# Fitting a nanobody to an SRPBCC family protein

How do you grip a surface that mixes small, water-avoiding side chains with exposed charges? That was the problem posed by this site on an SRPBCC family protein from Microbacterium, where an alanine-rich helix lay among strands and charged loops.

The target sequence: MNTYRAERDIQADPATVASIIVNIGELADWNPALIATRTNDRVAILDHPYSVSTRIPGRATLTYVQANADRIVWRLEAGGSVETGEWDLYPRGRETRVVHTMTHGGALFTLMQRAMAPVPTWRLDRLQQRAEARASSTGIS

The starting nanobody: QVQLQESGGGLVQPGGSLRLSCAASGSDSRIDGIGWYRQPPGKQREWVATIFRRGFLLYADSVKGRFAISRDNAKNTVYLQMNDLKPEDTAVYYCNARSRESGSWGQGTQVTVSS

Co-folded model of the target and the binder:
């Protein structure tokens, strides 16, 4: 089992950041682990296994297993392997500190561990860009 | 477009309580979440709390444990119960409806906490 962690201070409120993380319909636009999702849902249904496309052949599912207070957790199953993706949101005034922890289990993800190590940082880079752009467009002027 | 009407603001002493309401009406745009923001005198607007359509709740640290956000789907109304109010909670409170790429704002309701 391999665990990868990254963190970022994002200049957006936690609601804006969370709205992007729970948007399963657009998740593939910024999560490099996904090619596509097969839904237009903008707010994921808890405990619902969404079909997704990855670079791993075969069926893959992504399920949001926790979405409360300051924490969002998903489970991605692909190729007999599993990822648990944790998102911890800490309000910091006008910013949000986001901690992303990615835990991998199963033989396929163990074989891919060097390729997977930068994924949390890549996700945070793209999340930050989207959240900060959205915060600028929704502010009171 | 969704139209939002805030109500429930007023003058209250420190330690007191108020309940704000945000009634949503208008066309059938899909709302992903409704949040409360506040603008204190002379300061920029700051986020307070949000409820997403699936029931996911978020609170700013400064109000956590004192404020509670809730939704009555039958009335299409979101409430902000504000308890143990402090002078620093004085602000104009706005509700914001989040939709696909934009948000709708109410006109605001004044909350004044004064000893």
């Amino acid at each position: 089992m391999n665990t990868y962690r990254a963190e970022r201070d994002i200049q957006a409120d936690p609601a804006t950041v969370a709205s992007i993380i729970v948007n399963i319909g657009e998740l593939a636009d910024w999560n490099p682990a996904l090619i596509a999702t097969r839904t237009n849902d903008r707010v994921a249904i808890l405990d619902h296994p969404y079909s997704v496309s990855t670079r791993i052949p075969g069926r893959a599912t992504l399920t949001y297993v926790q979405a409360n207070a300051d924490r969002i957790v998903w489970r991605l199953e692909a190729g007999g392997s599993v990822e648990t993706g944790e998102w911890d949101l800490y309000p910091r005034g006008r910013e949000t500190r986001v901690v992303h922890t990615m835990t991998h289990g199963g033989a396929l993800f163990t074989l891919m561990q060097r390729a997977m190590a930068p994924v949390p940082t890549w996700r945070l880079d793209r999340l930050q860009q989207r959240a900060e752009a959205r915060a600028s467009s929704t502010g009171i002027s | 477009q969704v139209q939002l009407q805030e109500s429930g603001g007023g003058l209250v002493q420190p330690g007191g309580s108020l309940r704000l309401s945000c009634a949503a009406s208008g066309s059938d745009s899909r709302i992903d979440g409704i949040g409360w923001y506040r603008q204190p005198p002379g300061k920029q607007r700051e986020w307070v709390a949000t409820i997403f359509r699936r029931g996911f709740l978020l609170y700013a640290d400064s109000v956590k444990g004192r404020f509670a956000i809730s939704r009555d789907n039958a009335k299409n109304t979101v409430y902000l119960q504000m308890n143990d109010l402090k002078p620093e909670d004085t602000a104009v409170y706005y509700c914001n409806a989040r939709s696909r790429e934009s948000g709708s704002w109410g006109q605001g309701t004044q909350v004044t906490v004064s000893s």

Every structure and outcome here came from computation, and no affinity was measured. Numbering runs sequentially along each chain, without an antibody scheme. In each round, a script mutated the nanobody's best design so far, which we will call the reference.

## 1. p.Arg53Trp

Following p.Arg53Trp, the binder was predicted to bind far more weakly. Its Arg53, in the CDR2 loop, had rested against target Val43. Tryptophan yielded no reliable placement of the binder, so we could only suspect that a rigid ring fitted poorly there. The starting design remained the reference.

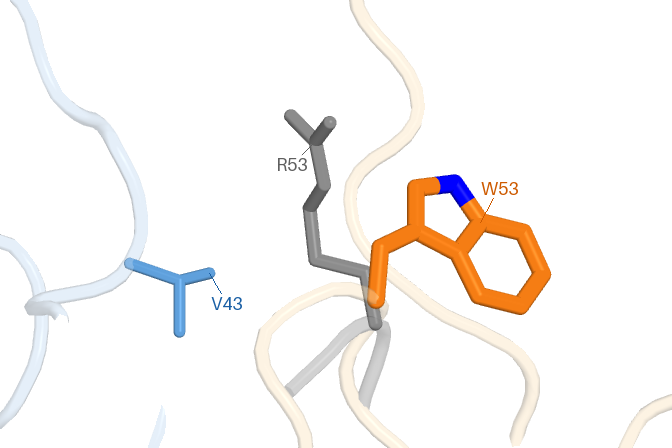
Here is p.Arg53Trp near target Val43, with the old side chain gray, the new one orange and target residues blue. Here and below, any dashes link polar atoms that lie close in one sampled model; the text counts only contacts that most of the models share.

## 2. p.Arg100Ser

With p.Arg100Ser present, the binder's predicted hold stayed about the same. In CDR3, Arg100 had lain against target Arg42, and serine did too. The long, charged side chain seemed dispensable in this setting, but the reference kept it.

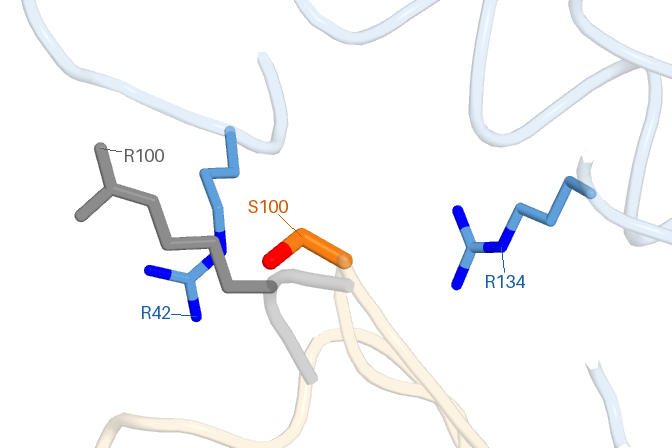
This view shows p.Arg100Ser with target Arg42 and Arg134.

## 3. p.Arg100Tyr

It seemed that p.Arg100Tyr left predicted affinity roughly where it was. Tyrosine took over the contact with target Arg42. A ring can stack against arginine, but no net benefit appeared, and the mutation was set aside.

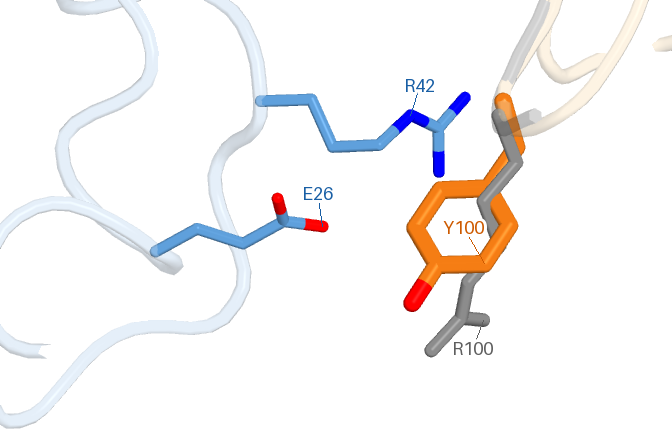
Target Glu26 and Arg42 accompany p.Arg100Tyr.

## 4. p.Phe56Leu/p.Ser102Glu

Next came p.Phe56Leu/p.Ser102Glu, and predicted affinity worsened. In CDR2, Phe56 had covered target strand residues Ala67 and Ile72. Leucine kept Ala67 but traded Ile72 for Val22, while binder Leu58 lost target Ala69.

Position 102, in CDR3, made no lasting contact before or after. Losing the ring was therefore the likelier cause, although the pair could not be separated. Neither mutation was kept.

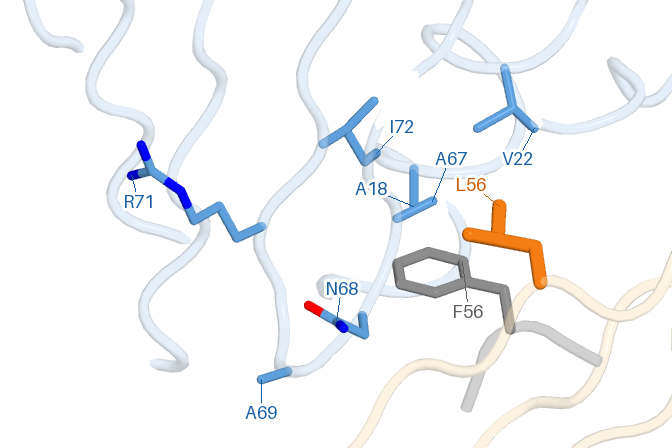
The p.Phe56Leu mutation appears among target residues including Val22, Ala67 and Ile72.

## 5. p.Arg54Asn

Once p.Arg54Asn was in place, the binder was predicted to bind far more tightly. In CDR2, Arg54 had touched target Val43 and Ile45 and hydrogen-bonded to the Val43 backbone. Asparagine still touched Val43 but bonded to the backbone of Ala44, while binder Leu58 shifted from target Ala69 to Asp70.

A short, neutral amide plausibly met this loop's backbone with less flexibility to give up. This became the reference.

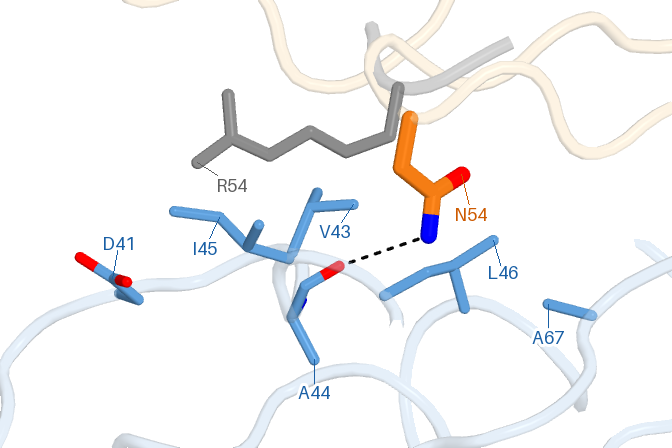
Here p.Arg54Asn is drawn with target residues including Val43, Ala44 and Ile45.

## 6. p.Arg100Tyr

As for p.Arg100Tyr, now on the Asn54 background, predicted binding suffered badly. Tyrosine again touched target Arg42 and removed a pairing of like charges, although binder Arg53 now sat near that same arginine. These contacts did not readily explain so large a drop from a previously neutral mutation. Arg100 stayed.

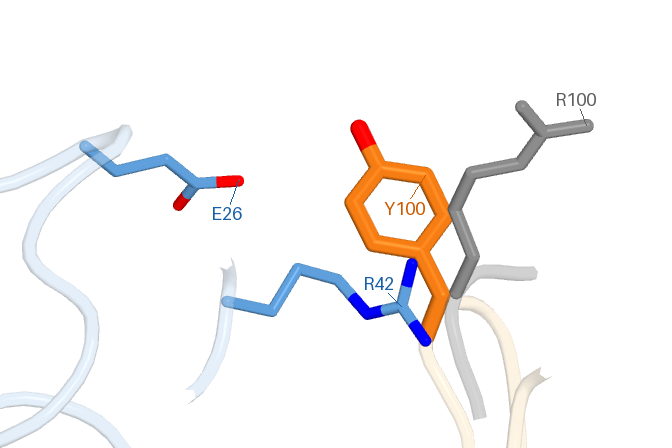
This close-up shows p.Arg100Tyr with target Glu26 and Arg42.

## 7. p.Phe52Tyr

Following p.Phe52Tyr, modelled binding was far weaker. Phe52, in CDR2, had lain across the target helix at Ala15, Ala18 and Ser19. With tyrosine, the complex could not be modelled with confidence. Perhaps this snug spot had neither room nor a partner for the added hydroxyl. The reference was unchanged.

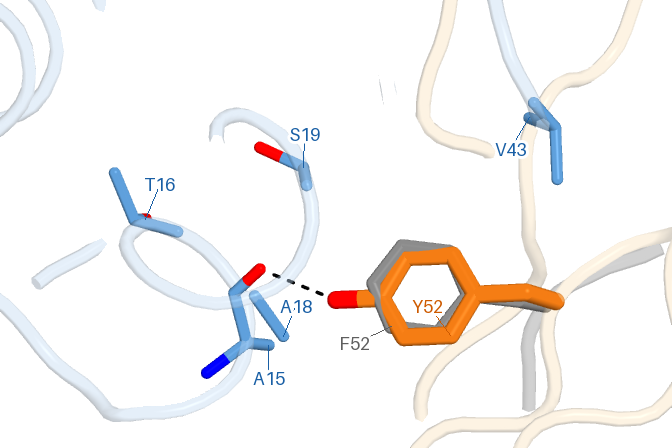
The p.Phe52Tyr mutation is shown with target residues including Ala15, Ala18 and Ser19.

## 8. p.Asp32Ser

With p.Asp32Ser present, the predicted hold loosened sharply. Asp32, in CDR1, had formed a salt bridge with target Arg42 and nestled against both it and Val43. Serine only grazed them. Binder Arg53 also lost target Val43, and binder Arg98 lost its bridge to target Asp13.

The carboxylate probably anchored an otherwise positive stretch of binder against Arg42. It was retained.

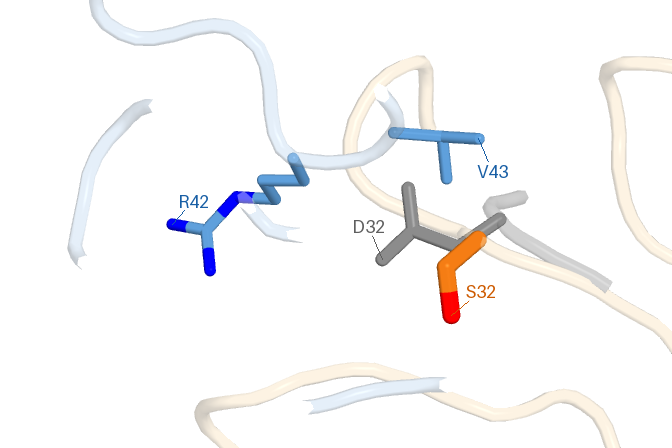
Target Arg42 and Val43 are drawn beside p.Asp32Ser.

## 9. p.Arg98Tyr

It appeared that p.Arg98Tyr left predicted affinity lower. In CDR3, Arg98 had made a salt bridge to target Asp13, a hydrogen bond to Thr16 and a contact with Ala15. Tyrosine preserved only the last, so the missing polar bonds were the likely cost. The reference stood.

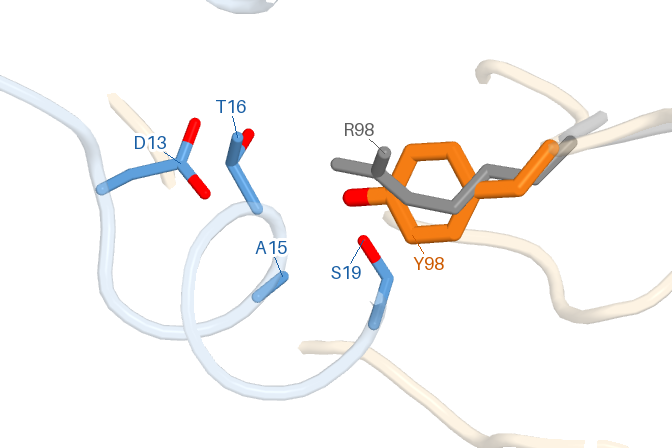
Here is p.Arg98Tyr with target Asp13, Ala15, Thr16 and Ser19.

## 10. p.Gly33Arg

Next came p.Gly33Arg, and predicted affinity improved. Gly33, in CDR1, had made no stable contact, whereas arginine reached Ser19 on the target helix. Binder Phe52 also gained target Val22.

In exchange, binder Tyr37 and Arg98 lost their bonds to target Asp13, and Arg98 left Ala15. Fuller coverage of the helix apparently outweighed those losses, and this became the reference.

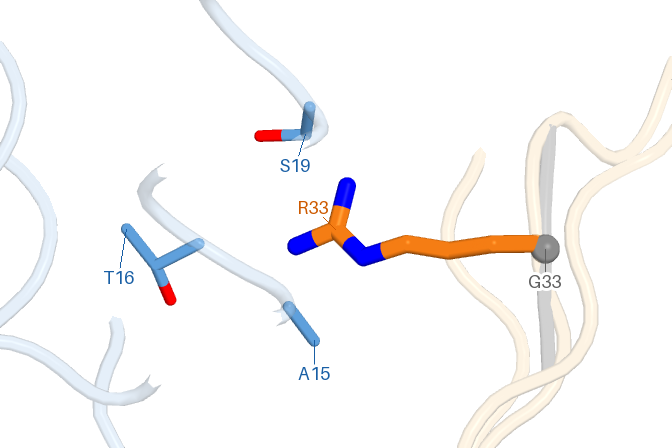
This view shows p.Gly33Arg with target Ala15, Thr16 and Ser19.

## 11. p.Arg100Lys

Once p.Arg100Lys was in place, the binder was predicted to bind much as before. Lysine preserved the positive charge and the contact with target Arg42, and binder Phe56 picked up target Arg71. With no clear gain from this conservative swap, Arg100 remained.

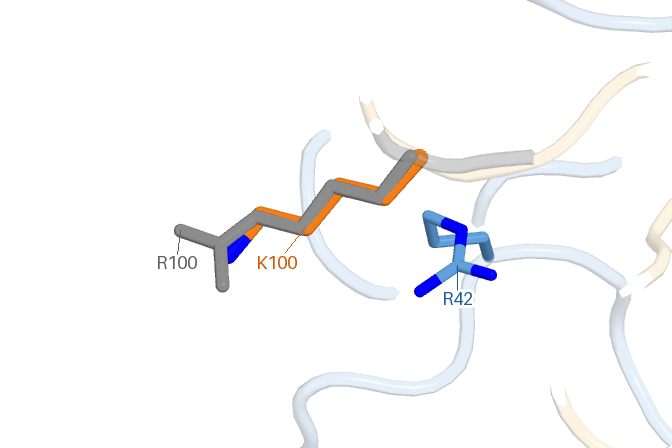
The p.Arg100Lys mutation is drawn with target Arg42.

## 12. p.Phe52Trp/p.Arg98Pro

In the case of p.Phe52Trp/p.Arg98Pro, predicted binding suffered greatly. Tryptophan kept target Ala15, Ala18 and Ser19 but exchanged Val22 for Val43. Binder Arg98 had only brushed target Thr138, and proline made no lasting contact. Binder Arg100 also lost target Arg42.

The larger ring may have shifted the fit, or proline may have distorted CDR3; this round could not tell us which. Both were discarded.

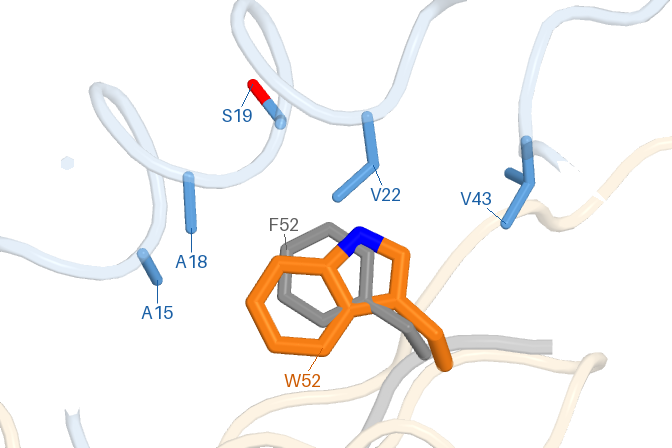
Here p.Phe52Trp appears with target Ala15, Ala18, Ser19, Val22 and Val43.

## 13. p.Arg98Tyr

Following p.Arg98Tyr, this time alongside Arg33, predicted binding was about as strong as before. Both side chains merely skimmed target Thr138. Since round 10, binder Arg98 had lacked its bridge to target Asp13, which probably explained why replacing it now cost so little. The reference did not change.

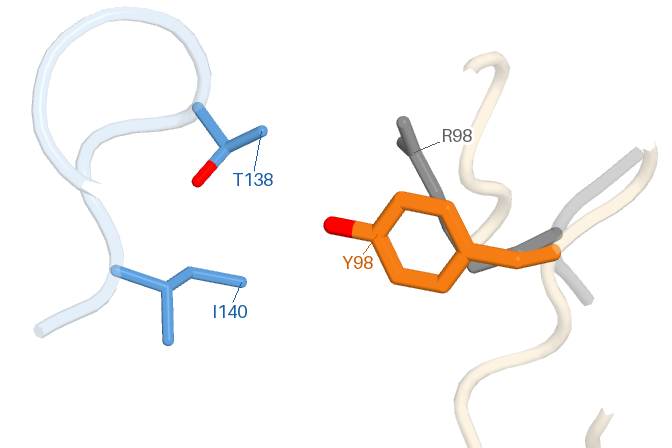
Target Thr138 and Ile140 are shown with p.Arg98Tyr.

## 14. p.Phe52Leu/p.Arg53His

With p.Phe52Leu/p.Arg53His present, the predicted hold loosened drastically. Binder Phe52 had spanned the target helix from Ala15 to Val22, while Arg53 had touched target Val43. No trustworthy arrangement emerged for the variant. Either removing the ring at 52 or introducing one at 53 could have been responsible, and neither went forward.

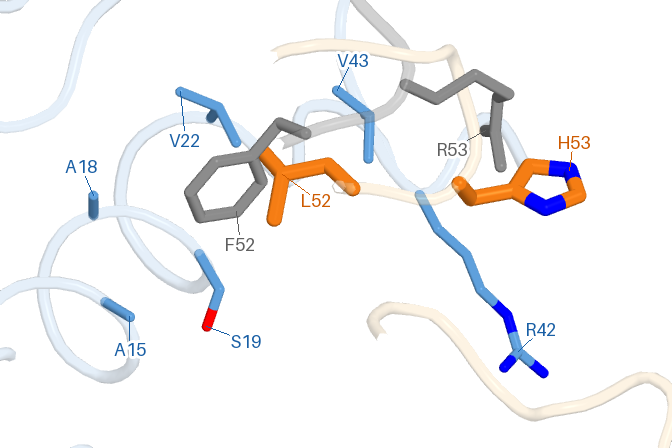
This view shows p.Phe52Leu/p.Arg53His with target residues including Ala15, Val22 and Val43.

## 15. p.Arg53Phe

It seemed that p.Arg53Phe left predicted affinity far lower. Phenylalanine removed a positive charge near target Arg42, but it lost Val43 and found no steady partner. Binder Phe52 lost target Ala15, and Phe56 changed neighbours. As with tryptophan, a ring here appeared to unsettle CDR2, and it was dropped.

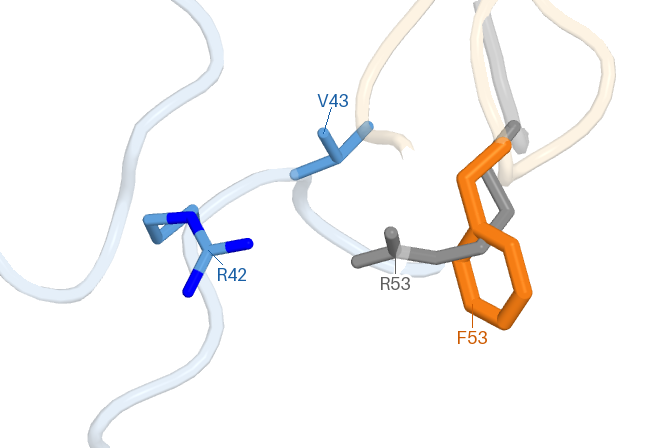
Here is p.Arg53Phe with target Arg42 and Val43.

## 16. p.Arg30Lys/p.Arg53Ser

Next came p.Arg30Lys/p.Arg53Ser, and predicted affinity improved. In CDR1, Lys30 preserved the hydrogen bond from the binder's backbone to target Arg42. Ser53 only lightly touched target Val43, but it no longer held a positive charge near Arg42.

Relieving that repulsion without adding a ring was a plausible explanation, although neither mutation was tested alone. Both entered the reference.

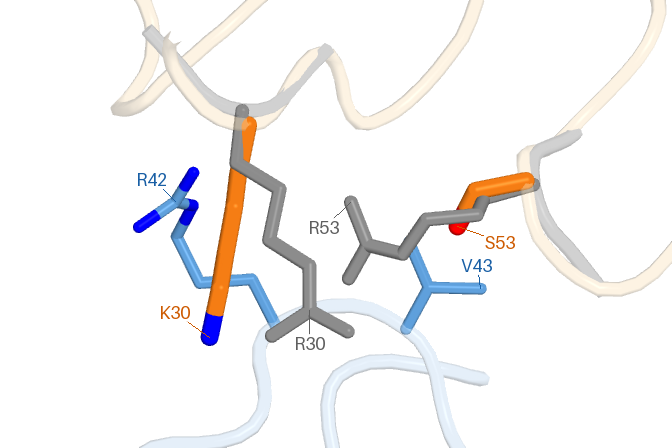
Target Arg42 and Val43 are drawn with p.Arg30Lys/p.Arg53Ser.

## 17. p.Phe56Ser

Once p.Phe56Ser was in place, the binder was predicted to bind far more loosely. Its Phe56 had covered target Ala67, Asn68 and Ile72, and serine gave no dependable model of the complex. Together with round 4, this suggested that the patch needed a broad hydrophobic side chain. Phe56 stayed.

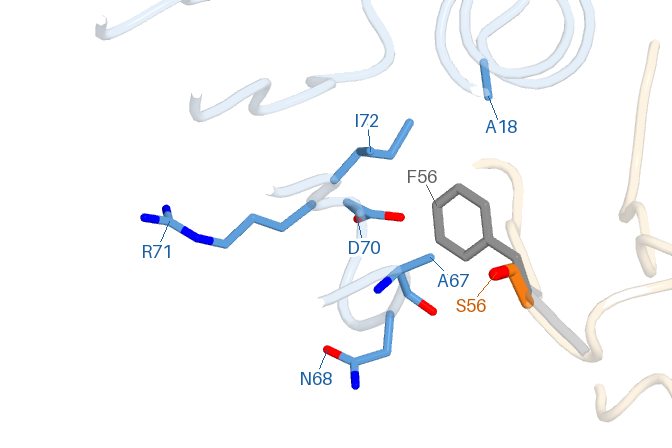
The p.Phe56Ser variant is laid onto the earlier design's pose, with target residues including Ala67, Asn68 and Ile72.

## What the predictions favored

The best design came from round 16. It carried p.Arg30Lys/p.Gly33Arg/p.Arg53Ser/p.Arg54Asn and was predicted to bind far better than the start, with a confidently modelled interface.

Its sequence: QVQLQESGGGLVQPGGSLRLSCAASGSDSKIDRIGWYRQPPGKQREWVATIFSNGFLLYADSVKGRFAISRDNAKNTVYLQMNDLKPEDTAVYYCNARSRESGSWGQGTQVTVSS

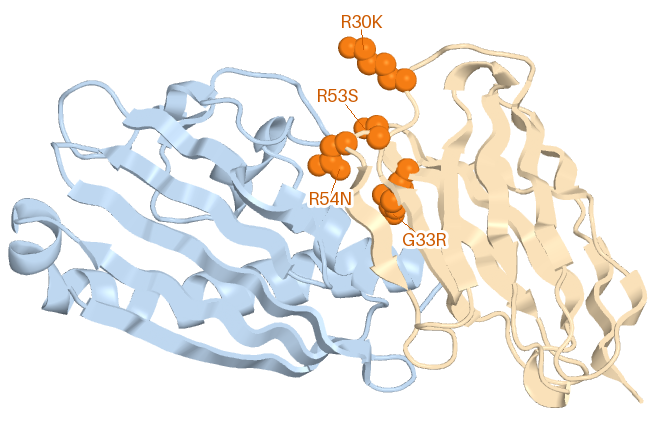
The whole final complex shows the target in pale blue and the binder in pale orange, with side chains that differ from the start as orange spheres.

So what did this target want? The predictions favored two phenylalanines on the binder: Phe52 across the target's helix and Phe56 over its Ala67 and Ile72. Beside them, the long side chain of binder Arg33 reached target Ser19.

At the target's loop, they favored an acid at binder position 32 to pair with Arg42, and a short amide at 54 to meet the Ala44 backbone. A small, neutral residue suited binder position 53, though that evidence came from a paired mutation.

Further salt bridges joined binder Lys64 to target Asp70 and binder Glu101 to target Arg134, but these went untested. Binder positions 98 and 100 tolerated tyrosine on some backgrounds and not on others.

Above all, the predictions argued against rings at binder position 53, against removing the charge of Asp32, and against replacing either phenylalanine, even with a close relative.